Side-chain edits in a nanobody designed against 2-C-methyl-D-erythritol 2,4-cyclodiphosphate synthase

Target, 2-C-methyl-D-erythritol 2,4-cyclodiphosphate synthase from Deltaproteobacteria: MLDNLRIGLGTDAHAFGEASGPIWVGGVQVEHSRNLDGHSDADVLVHALVDALLGALNMGDIGEHFPSSDPQWKGAPSLDFLAWTRDQLEKRGAKILSVDSAIMAQEPRMKPYIGSIRQKLSECLRIEASRVSVKSTTTDYLGFVGRKEGIAAQAVCLLALPEAKKS

Starting nanobody, numbered sequentially along the chain: QVQLVESGGGLVQAGGSLRLSCAASGSNFDTSSVGWYRQAPGKQRELVAAIASLGLTRYADSVKGRFTISRDNAKNTVYLQMNSLKPGDTAVYYCNLNEYIGSDVYSYWGQGTQVTVSS

Backbone model:
């Protein structure tokens, strides 16, 4: 009865860099005094979401498909990887039932951007915004997030795959 | 023993078209990304277009809308369709194949093919 459901989980973190912002989170630009360090636009939420969706498909993670050591992907917008992931879901007939996510950042404040992030992700995935939840939190000054060394994100998803034919 | 053979270069008038081909042998093409790079005299080699094994494409801003990268995995071949060519597109074009084996990336380069666009 529920054999066609799949859960996926993704996490990502990036350190703040030495240059000025802005930063990319969930496909939107977020004002900040420092950029994020990385080979891509370092969008922690999009990367976590890609990993969640790939994980639910048992396709590994983003790094297996777009290794950071392959210079051909350096600087690629992270939303391109999310759109590619959507295409993989569509090819397999997989349906996204729900996405939940959390952005962990002491700074910048994420709350003004949550609505735009939700809209951007749902548009890229071609699903109703009501299926995409985005939240943010600090870590109450604890750990690398609380010390403002970087930011992190988590994403989970629930997919429905096509049911296998019975023999 | 990966080998890459570029072809399809030549002389063309501005506004014309060329199609470059890169045929690969000795690699696991299906798990590889392939890119086209170009190098004009006195300039550094730059990425023109790339295509992932499962079809994500990427283009330099200077060629978007004019160039199209594609792959035919059955023939182990990647193509670059170049339309609306400009004199600034004059360069040696190189094929680069990045083979993914586990977590490792192995990079291979062709010998290059000359593209010359006359005004």
């Amino acid at each position: 009865m529920l054999d066609n459901l799949r859960i996926g989980l993704g996490t990502d973190a990036h350190a703040f860099g030495e240059a000025s912002g802005p930063i990319w989170v969930g496909g939107v630009q977020v004002e900040h005094s420092r950029n994020l360090d990385g080979h891509s636009d370092a969008d922690v939420l999009v990367h976590a979401l890609v990993d969640a969706l790939l994980g639910a498909l048992n396709m590994g993670d983003i790094g297996e498909h777009f290794p950071s050591s392959d210079p051909q992907w350096k600087g690629a917008p992270s939303l391109d990887f999310l759109a590619w992931t959507r295409d993989q879901l569509e090819k397999r007939g997989a349906k996204i039932l729900s996405v939940d996510s959390a952005i962990m950042a002491q700074e910048p404040r994420m709350k003004p951007y949550i609505g735009s992030i939700r809209q951007k992700l749902s548009e890229c995935l071609r699903i109703e915004a009501s299926r995409v939840s985005v939240k943010s939190t600090t870590t109450d000054y604890l750990g690398f997030v609380g010390r403002k060394e970087g930011i992190a994100a988590q994403a989970v998803c629930l997919l429905a795959l096509p049911e296998a034919k019975k023999s | 023993q990966v080998q890459l053979v570029e072809s399809g270069g030549g002389l063309v008038q501005a506004g014309g078209s060329l199609r470059l081909s890169c045929a690969a042998s000795g690699s696991n093409f299906d798990t590889s990304s392939v890119g086209w790079y170009r190098q004009a005299p006195g300039k550094q080699r730059e990425l023109v277009a790339a295509i992932a094994s499962l079809g994500l494409t990427r283009y330099a801003d200077s060629v978007k809308g004019r160039f199209t990268i594609s792959r035919d995995n059955a023939k182990n071949t990647v193509y670059l369709q170049m339309n609306s060519l400009k004199p600034g597109d004059t360069a040696v074009y190189y094929c680069n194949l990045n083979e993914y084996i586990g977590s490792d990336v192995y990079s291979y380069w062709g010998q290059g093919t000359q593209v010359t666009v006359s005004s």

All structures here are computer models, and the binding effects are predicted from them rather than measured.

Candidate 1 changes V to L at position 105, in the nanobody's CDR3, and is predicted to bind better than the starting design. The valine rests against target P67, whereas the leucine meets D70 in the same target loop. The longer nonpolar side chain probably covers this loop more effectively. The candidate becomes the running best.

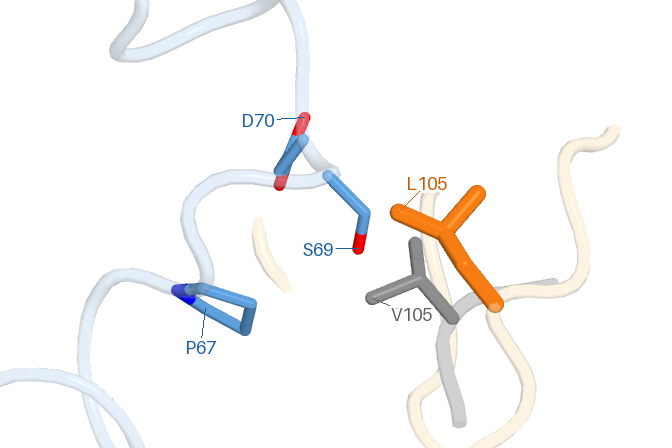
V to L at position 105 near target P67, S69 and D70, with the old side chain gray, the new one orange and target residues blue. Dashes in these pictures mark polar contacts in a single prediction; the text follows the consensus of the predictions, so the two can differ.

Candidate 2 changes A to T at position 52 and L to I at position 56, both in CDR2, giving a large predicted loss. In the running best, both residues touch target F66 and W73, and nanobody L56 also reaches F81 and W84. Threonine and isoleucine branch close to the backbone and may fit this aromatic surface poorly, but the candidate cannot be placed reliably on the target. Neither edit is kept.

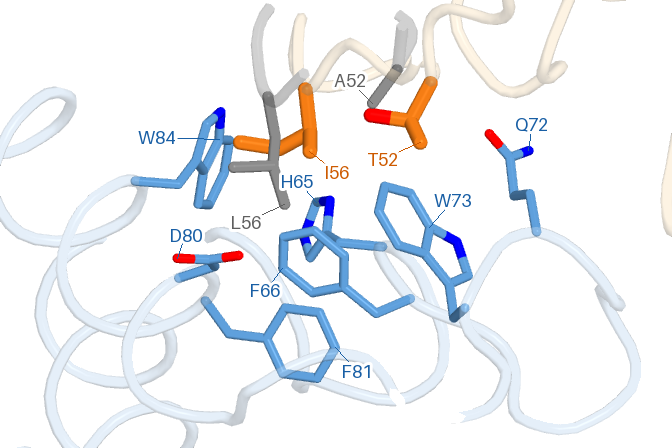
The edits to T52 and I56, with target H65, F66, Q72, W73, D80, F81 and W84.

Candidate 3 changes L to Y at position 56 and R to L at position 58, and is predicted to bind far worse. Nanobody R58, in CDR2, hydrogen-bonds to the backbone of target Q72 and K74, which a leucine side chain cannot do. Tyrosine also brings a hydroxyl to a largely nonpolar patch. Either could matter, and no dependable model of the complex emerges. The running best stays.

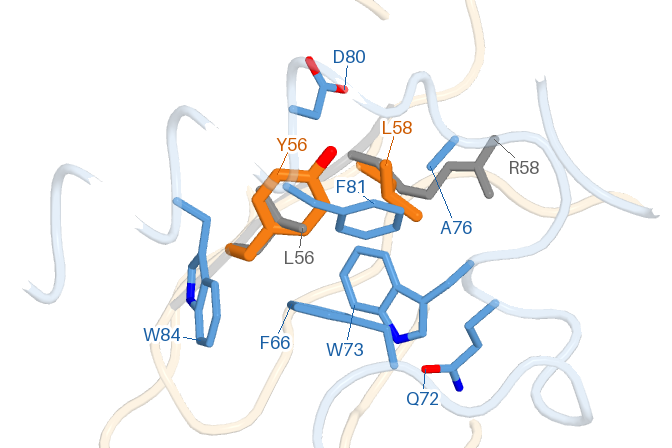
The edits to Y56 and L58, overlaid on the earlier pose, with target F66, Q72, W73, A76, D80, F81 and W84.

Candidate 4 changes A to G at position 52 and L to K at position 105. The predicted effect is strongly negative, and both edits are dropped. Glycine removes the methyl group lying against target F66 and W73, while lysine puts a charge where leucine meets target D70. A salt bridge might seem plausible there, but the binding arrangement is too uncertain to show one or to separate the edits.

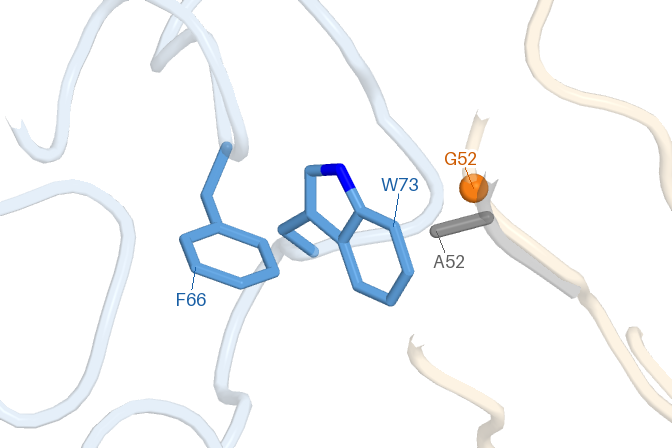
A to G at position 52, with target F66 and W73.

Candidate 5 changes S to Y at position 33, in CDR1, and N to R at position 98, in CDR3. Together they are predicted to diminish binding sharply. In the running best, the serine hydrogen-bonds to target Q72 and W73, and the asparagine to target D70. Much longer side chains may be unable to make these short-range bonds, although the new contacts cannot be modelled with confidence. Both original residues are retained.

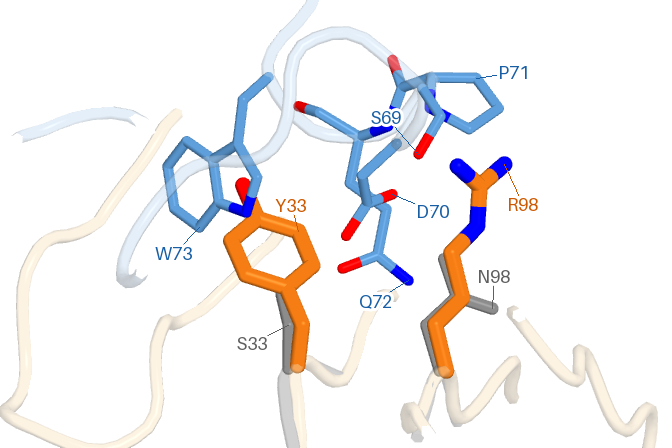
The edits to Y33 and R98, overlaid on the earlier pose, with target S69, D70, P71, Q72 and W73.

Candidate 6 changes L to F at position 56 and G to P at position 102, and is predicted to boost binding. The phenylalanine keeps leucine's contacts with target F66, W73, F81 and W84 and adds D80, suggesting that a flat ring suits this aromatic patch. Position 102 has no consistent target contact before or after, though proline may stiffen CDR3, so the credit cannot be divided. Nearby, nanobody S33 settles against target W73 and L105 against S69, while target Q72 gains a backbone hydrogen bond from nanobody G35 and loses one from N96. Both edits enter the running best.

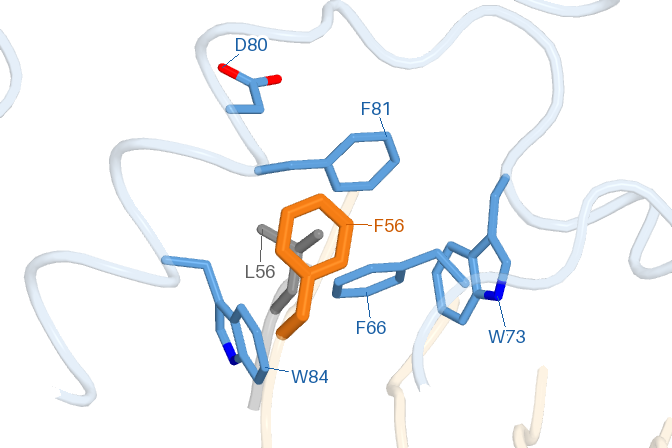
L to F at position 56, with target F66, W73, D80, F81 and W84.

Candidate 7 changes L to K at position 54, in CDR2, and N to R at position 96, in CDR3, for a predicted gain. The lysine preserves leucine's packing and backbone hydrogen bond with target W84 and extends to M59 and H65, probably through its long hydrocarbon stem. The arginine gives up asparagine's hydrogen bond to target Q72 and only grazes P71 and Q72, but nanobody framework residue Y37 now hydrogen-bonds to Q72. Either change could contribute, and both are carried forward.

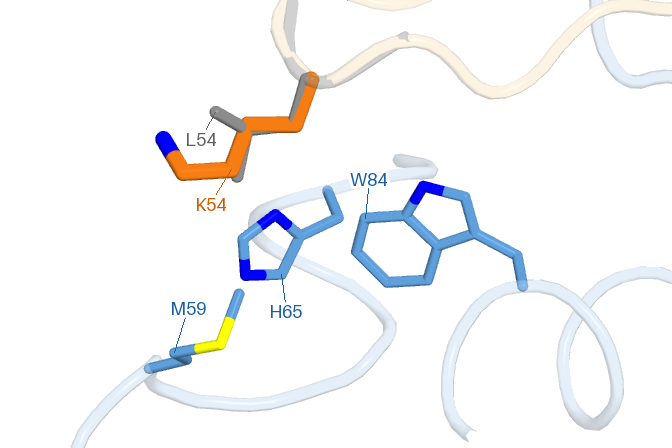
L to K at position 54, with target M59, H65 and W84.

Candidate 8 changes I to H at position 51, in CDR2, and Y to D at position 100, in CDR3. It is predicted to bind much worse and is set aside. Position 51 only brushes target W73 with either residue. Nanobody Y100, however, lies against target P67 and D70 and hydrogen-bonds to D70 and W73, whereas aspartate keeps just a faint contact with P67. Losing the ring and placing a negative charge near target D70 is the likelier cause, though it is not tested alone.

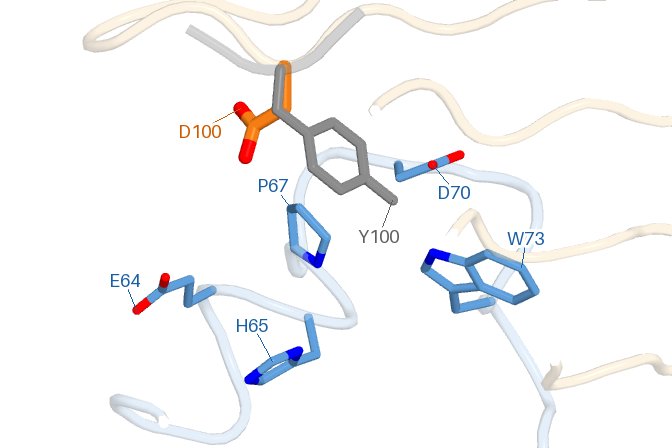
Y to D at position 100, with target E64, H65, P67, D70 and W73.

Candidate 9 changes K to Y at position 54 and Y to I at position 100, with a large predicted loss. A stiff ring replaces the flexible lysine that spans target M59, H65 and W84, and isoleucine lacks the hydroxyl with which tyrosine can bond to target D70 and W73. The modelled placement is unreliable, so these remain possible explanations. The running best is unchanged.

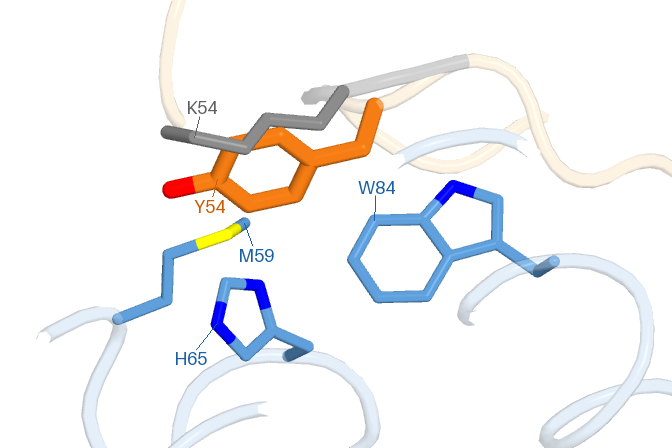
K to Y at position 54, with target M59, H65 and W84.

Candidate 10 changes R to Q at position 58, and the predicted effect is strongly negative. Glutamine still touches target W73 and A76, but loses arginine's hydrogen bonds to the backbone of Q72, W73 and K74. Since this edit stands alone, it suggests that packing here is insufficient without the long, charged side chain that can donate to backbone carbonyls. The arginine stays.

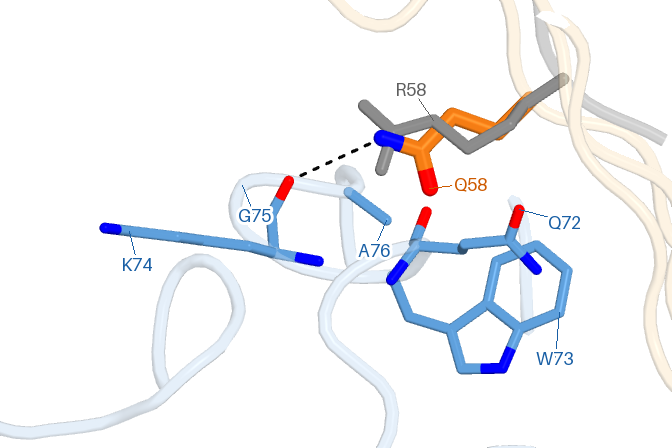
R to Q at position 58, with target Q72, W73, K74, G75 and A76.

Candidate 11 changes A to F at position 50 and A to F at position 52, and is predicted to bind far worse. Both CDR2 alanines sit directly against target W73, probably leaving too little room for added rings, even beside an aromatic partner. No trustworthy bound arrangement is found, and the alanines are kept.

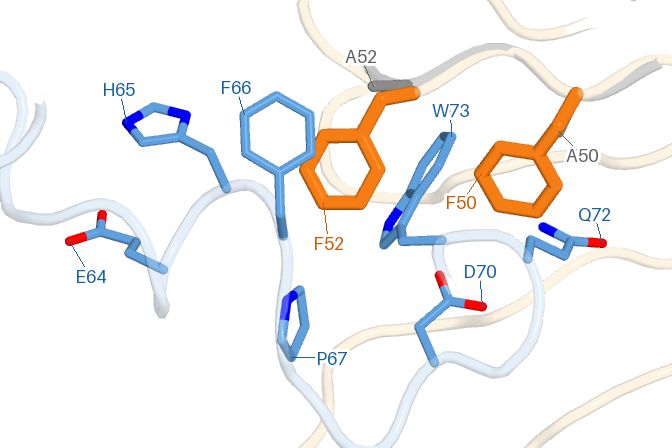
The edits to F50 and F52, overlaid on the earlier pose, with target E64, H65, F66, P67, D70, Q72 and W73.

Candidate 12 changes K to V at position 54 and D to H at position 104, and is predicted to diminish binding. Valine holds on to target H65 and W84 and picks up F66, but loses M59 and the backbone hydrogen bond to W84. In CDR3, the aspartate's light touch on target S69 gives way to no lasting contact. The shorter reach at position 54 may explain the loss, but the edits are not separated, and neither is adopted.

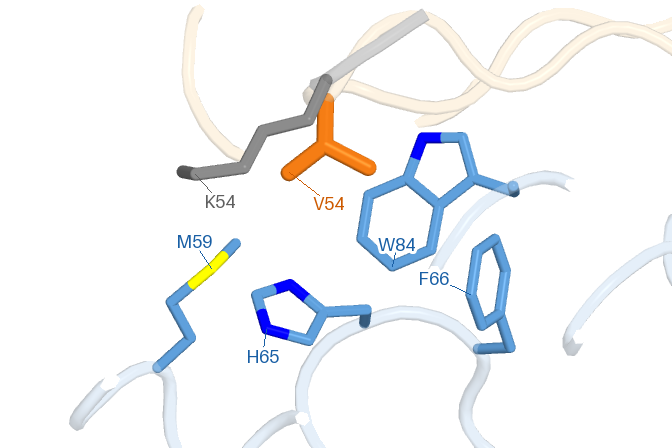
K to V at position 54, with target M59, H65, F66 and W84.

Candidate 13 changes F to L at position 56 and R to K at position 58, giving a predicted loss. Leucine touches the same target residues as phenylalanine, so the contacts reveal little there. Lysine keeps the hydrogen bonds to the backbone of target Q72 and K74, but loses the one to W73 and the contact with A76. Positive charge may thus replace only part of what arginine provides. The running best stands.

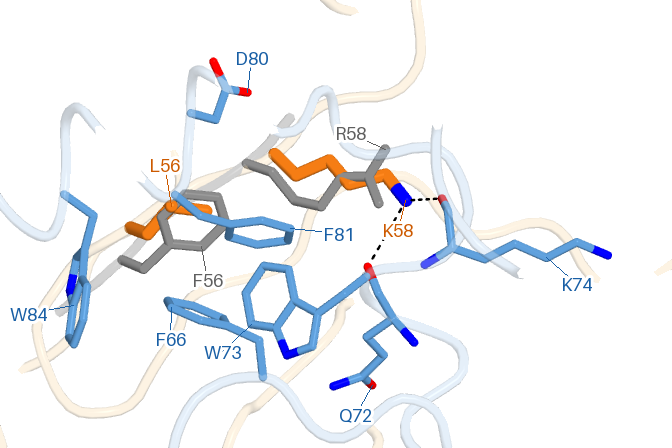
The edits to L56 and K58, with target F66, Q72, W73, K74, D80, F81 and W84.

Candidate 14 changes L to A at position 105 and is predicted to bind much worse. Leucine lies against target S69 and D70, while alanine scarcely reaches S69. Nanobody R58 also loses its hydrogen bond to the backbone of target W73. Together with candidate 1, this suggests that the position needs enough side chain to cover the target loop. The leucine is retained.

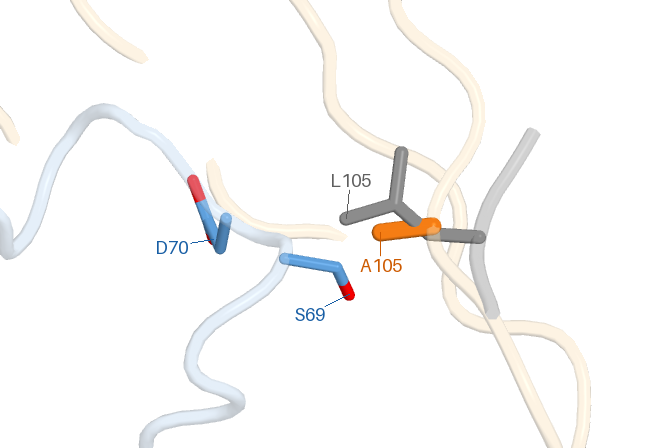
L to A at position 105, with target S69 and D70.

Candidate 15 changes K to S at position 54 and L to G at position 105, for a large predicted loss. Serine touches only target W84, without the backbone hydrogen bond, and glycine makes only marginal contact with target S69. Nanobody G35 and Y37 also lose interactions with target Q72. Shortening position 105 is already costly in candidate 14, so the serine's share is unclear. Both edits are dropped.

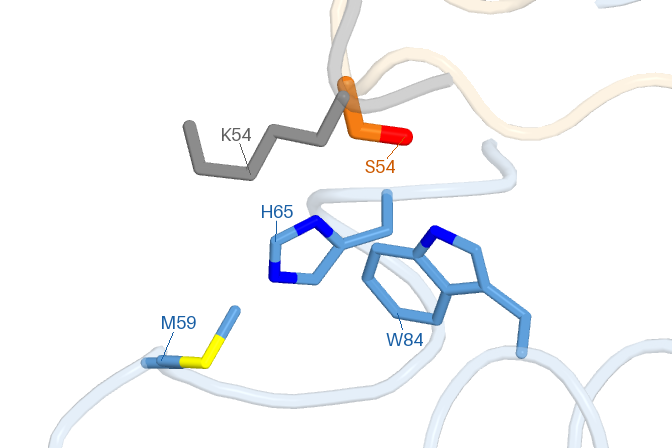
K to S at position 54, with target M59, H65 and W84.

Candidate 16 changes G to L at position 35, in CDR1, and R to F at position 96. The predicted effect is strongly negative. The glycine's backbone hydrogen-bonds to target Q72, and the arginine skims P71 and Q72. Bulky nonpolar groups may crowd out this polar target residue, though the complex is too uncertain to confirm it. Neither edit is carried forward.

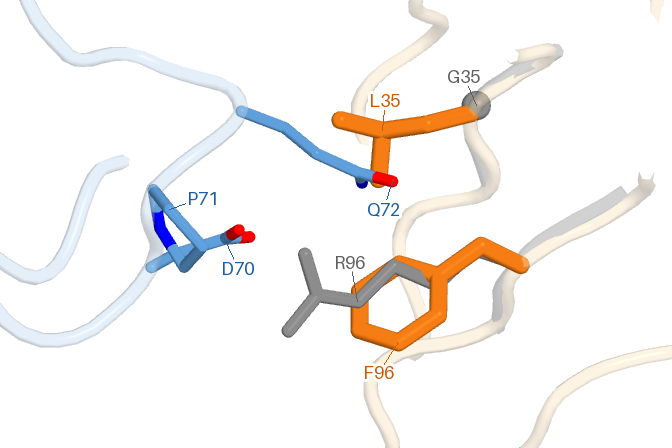
The edits to L35 and F96, overlaid on the earlier pose, with target D70, P71 and Q72.

The overall best is candidate 7, which carries K54, F56, R96, P102 and L105. It has a confidently modelled interface and is predicted to bind far better than the starting design.

Final nanobody: QVQLVESGGGLVQAGGSLRLSCAASGSNFDTSSVGWYRQAPGKQRELVAAIASKGFTRYADSVKGRFTISRDNAKNTVYLQMNSLKPGDTAVYYCRLNEYIPSDLYSYWGQGTQVTVSS

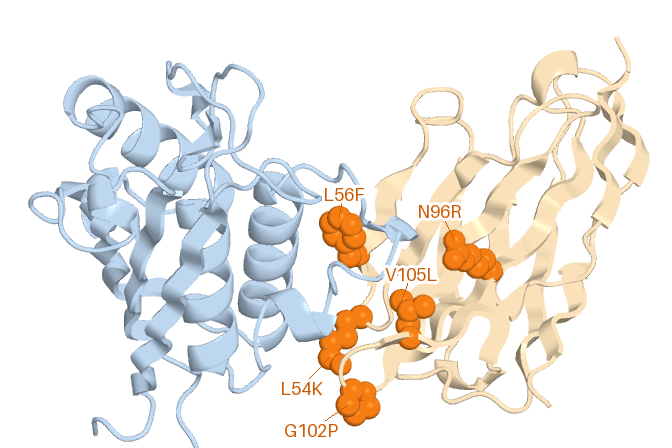
The whole final complex, with the target pale blue, the nanobody pale orange and side chains that differ from the start as orange spheres.

The predictions favor a binder that surrounds target Q72 and W73 and covers the surfaces on either side. The clearest preferences, each supported by single edits, are arginine at nanobody position 58, bonding to the target backbone from Q72 to K74, and leucine at position 105, covering target S69 and D70. Paired edits support phenylalanine at 56 against target F66, W73, F81 and W84, a long, flexible lysine at 54 reaching target M59 and H65, and tyrosine at 100 for packing and hydrogen bonding around target D70. Nanobody R96 and P102 accompany predicted gains but make little or no direct contact.

Close to target D70, Q72 and W73, the models favor compact residues: alanine at nanobody positions 50 and 52, glycine at 35, and the small hydrogen-bonding S33 and N98, with framework Y37 also bonding to Q72. They argue against adding bulk at these compact positions, shortening the side chains at 54, 58 or 105, and giving up the tyrosine at 100.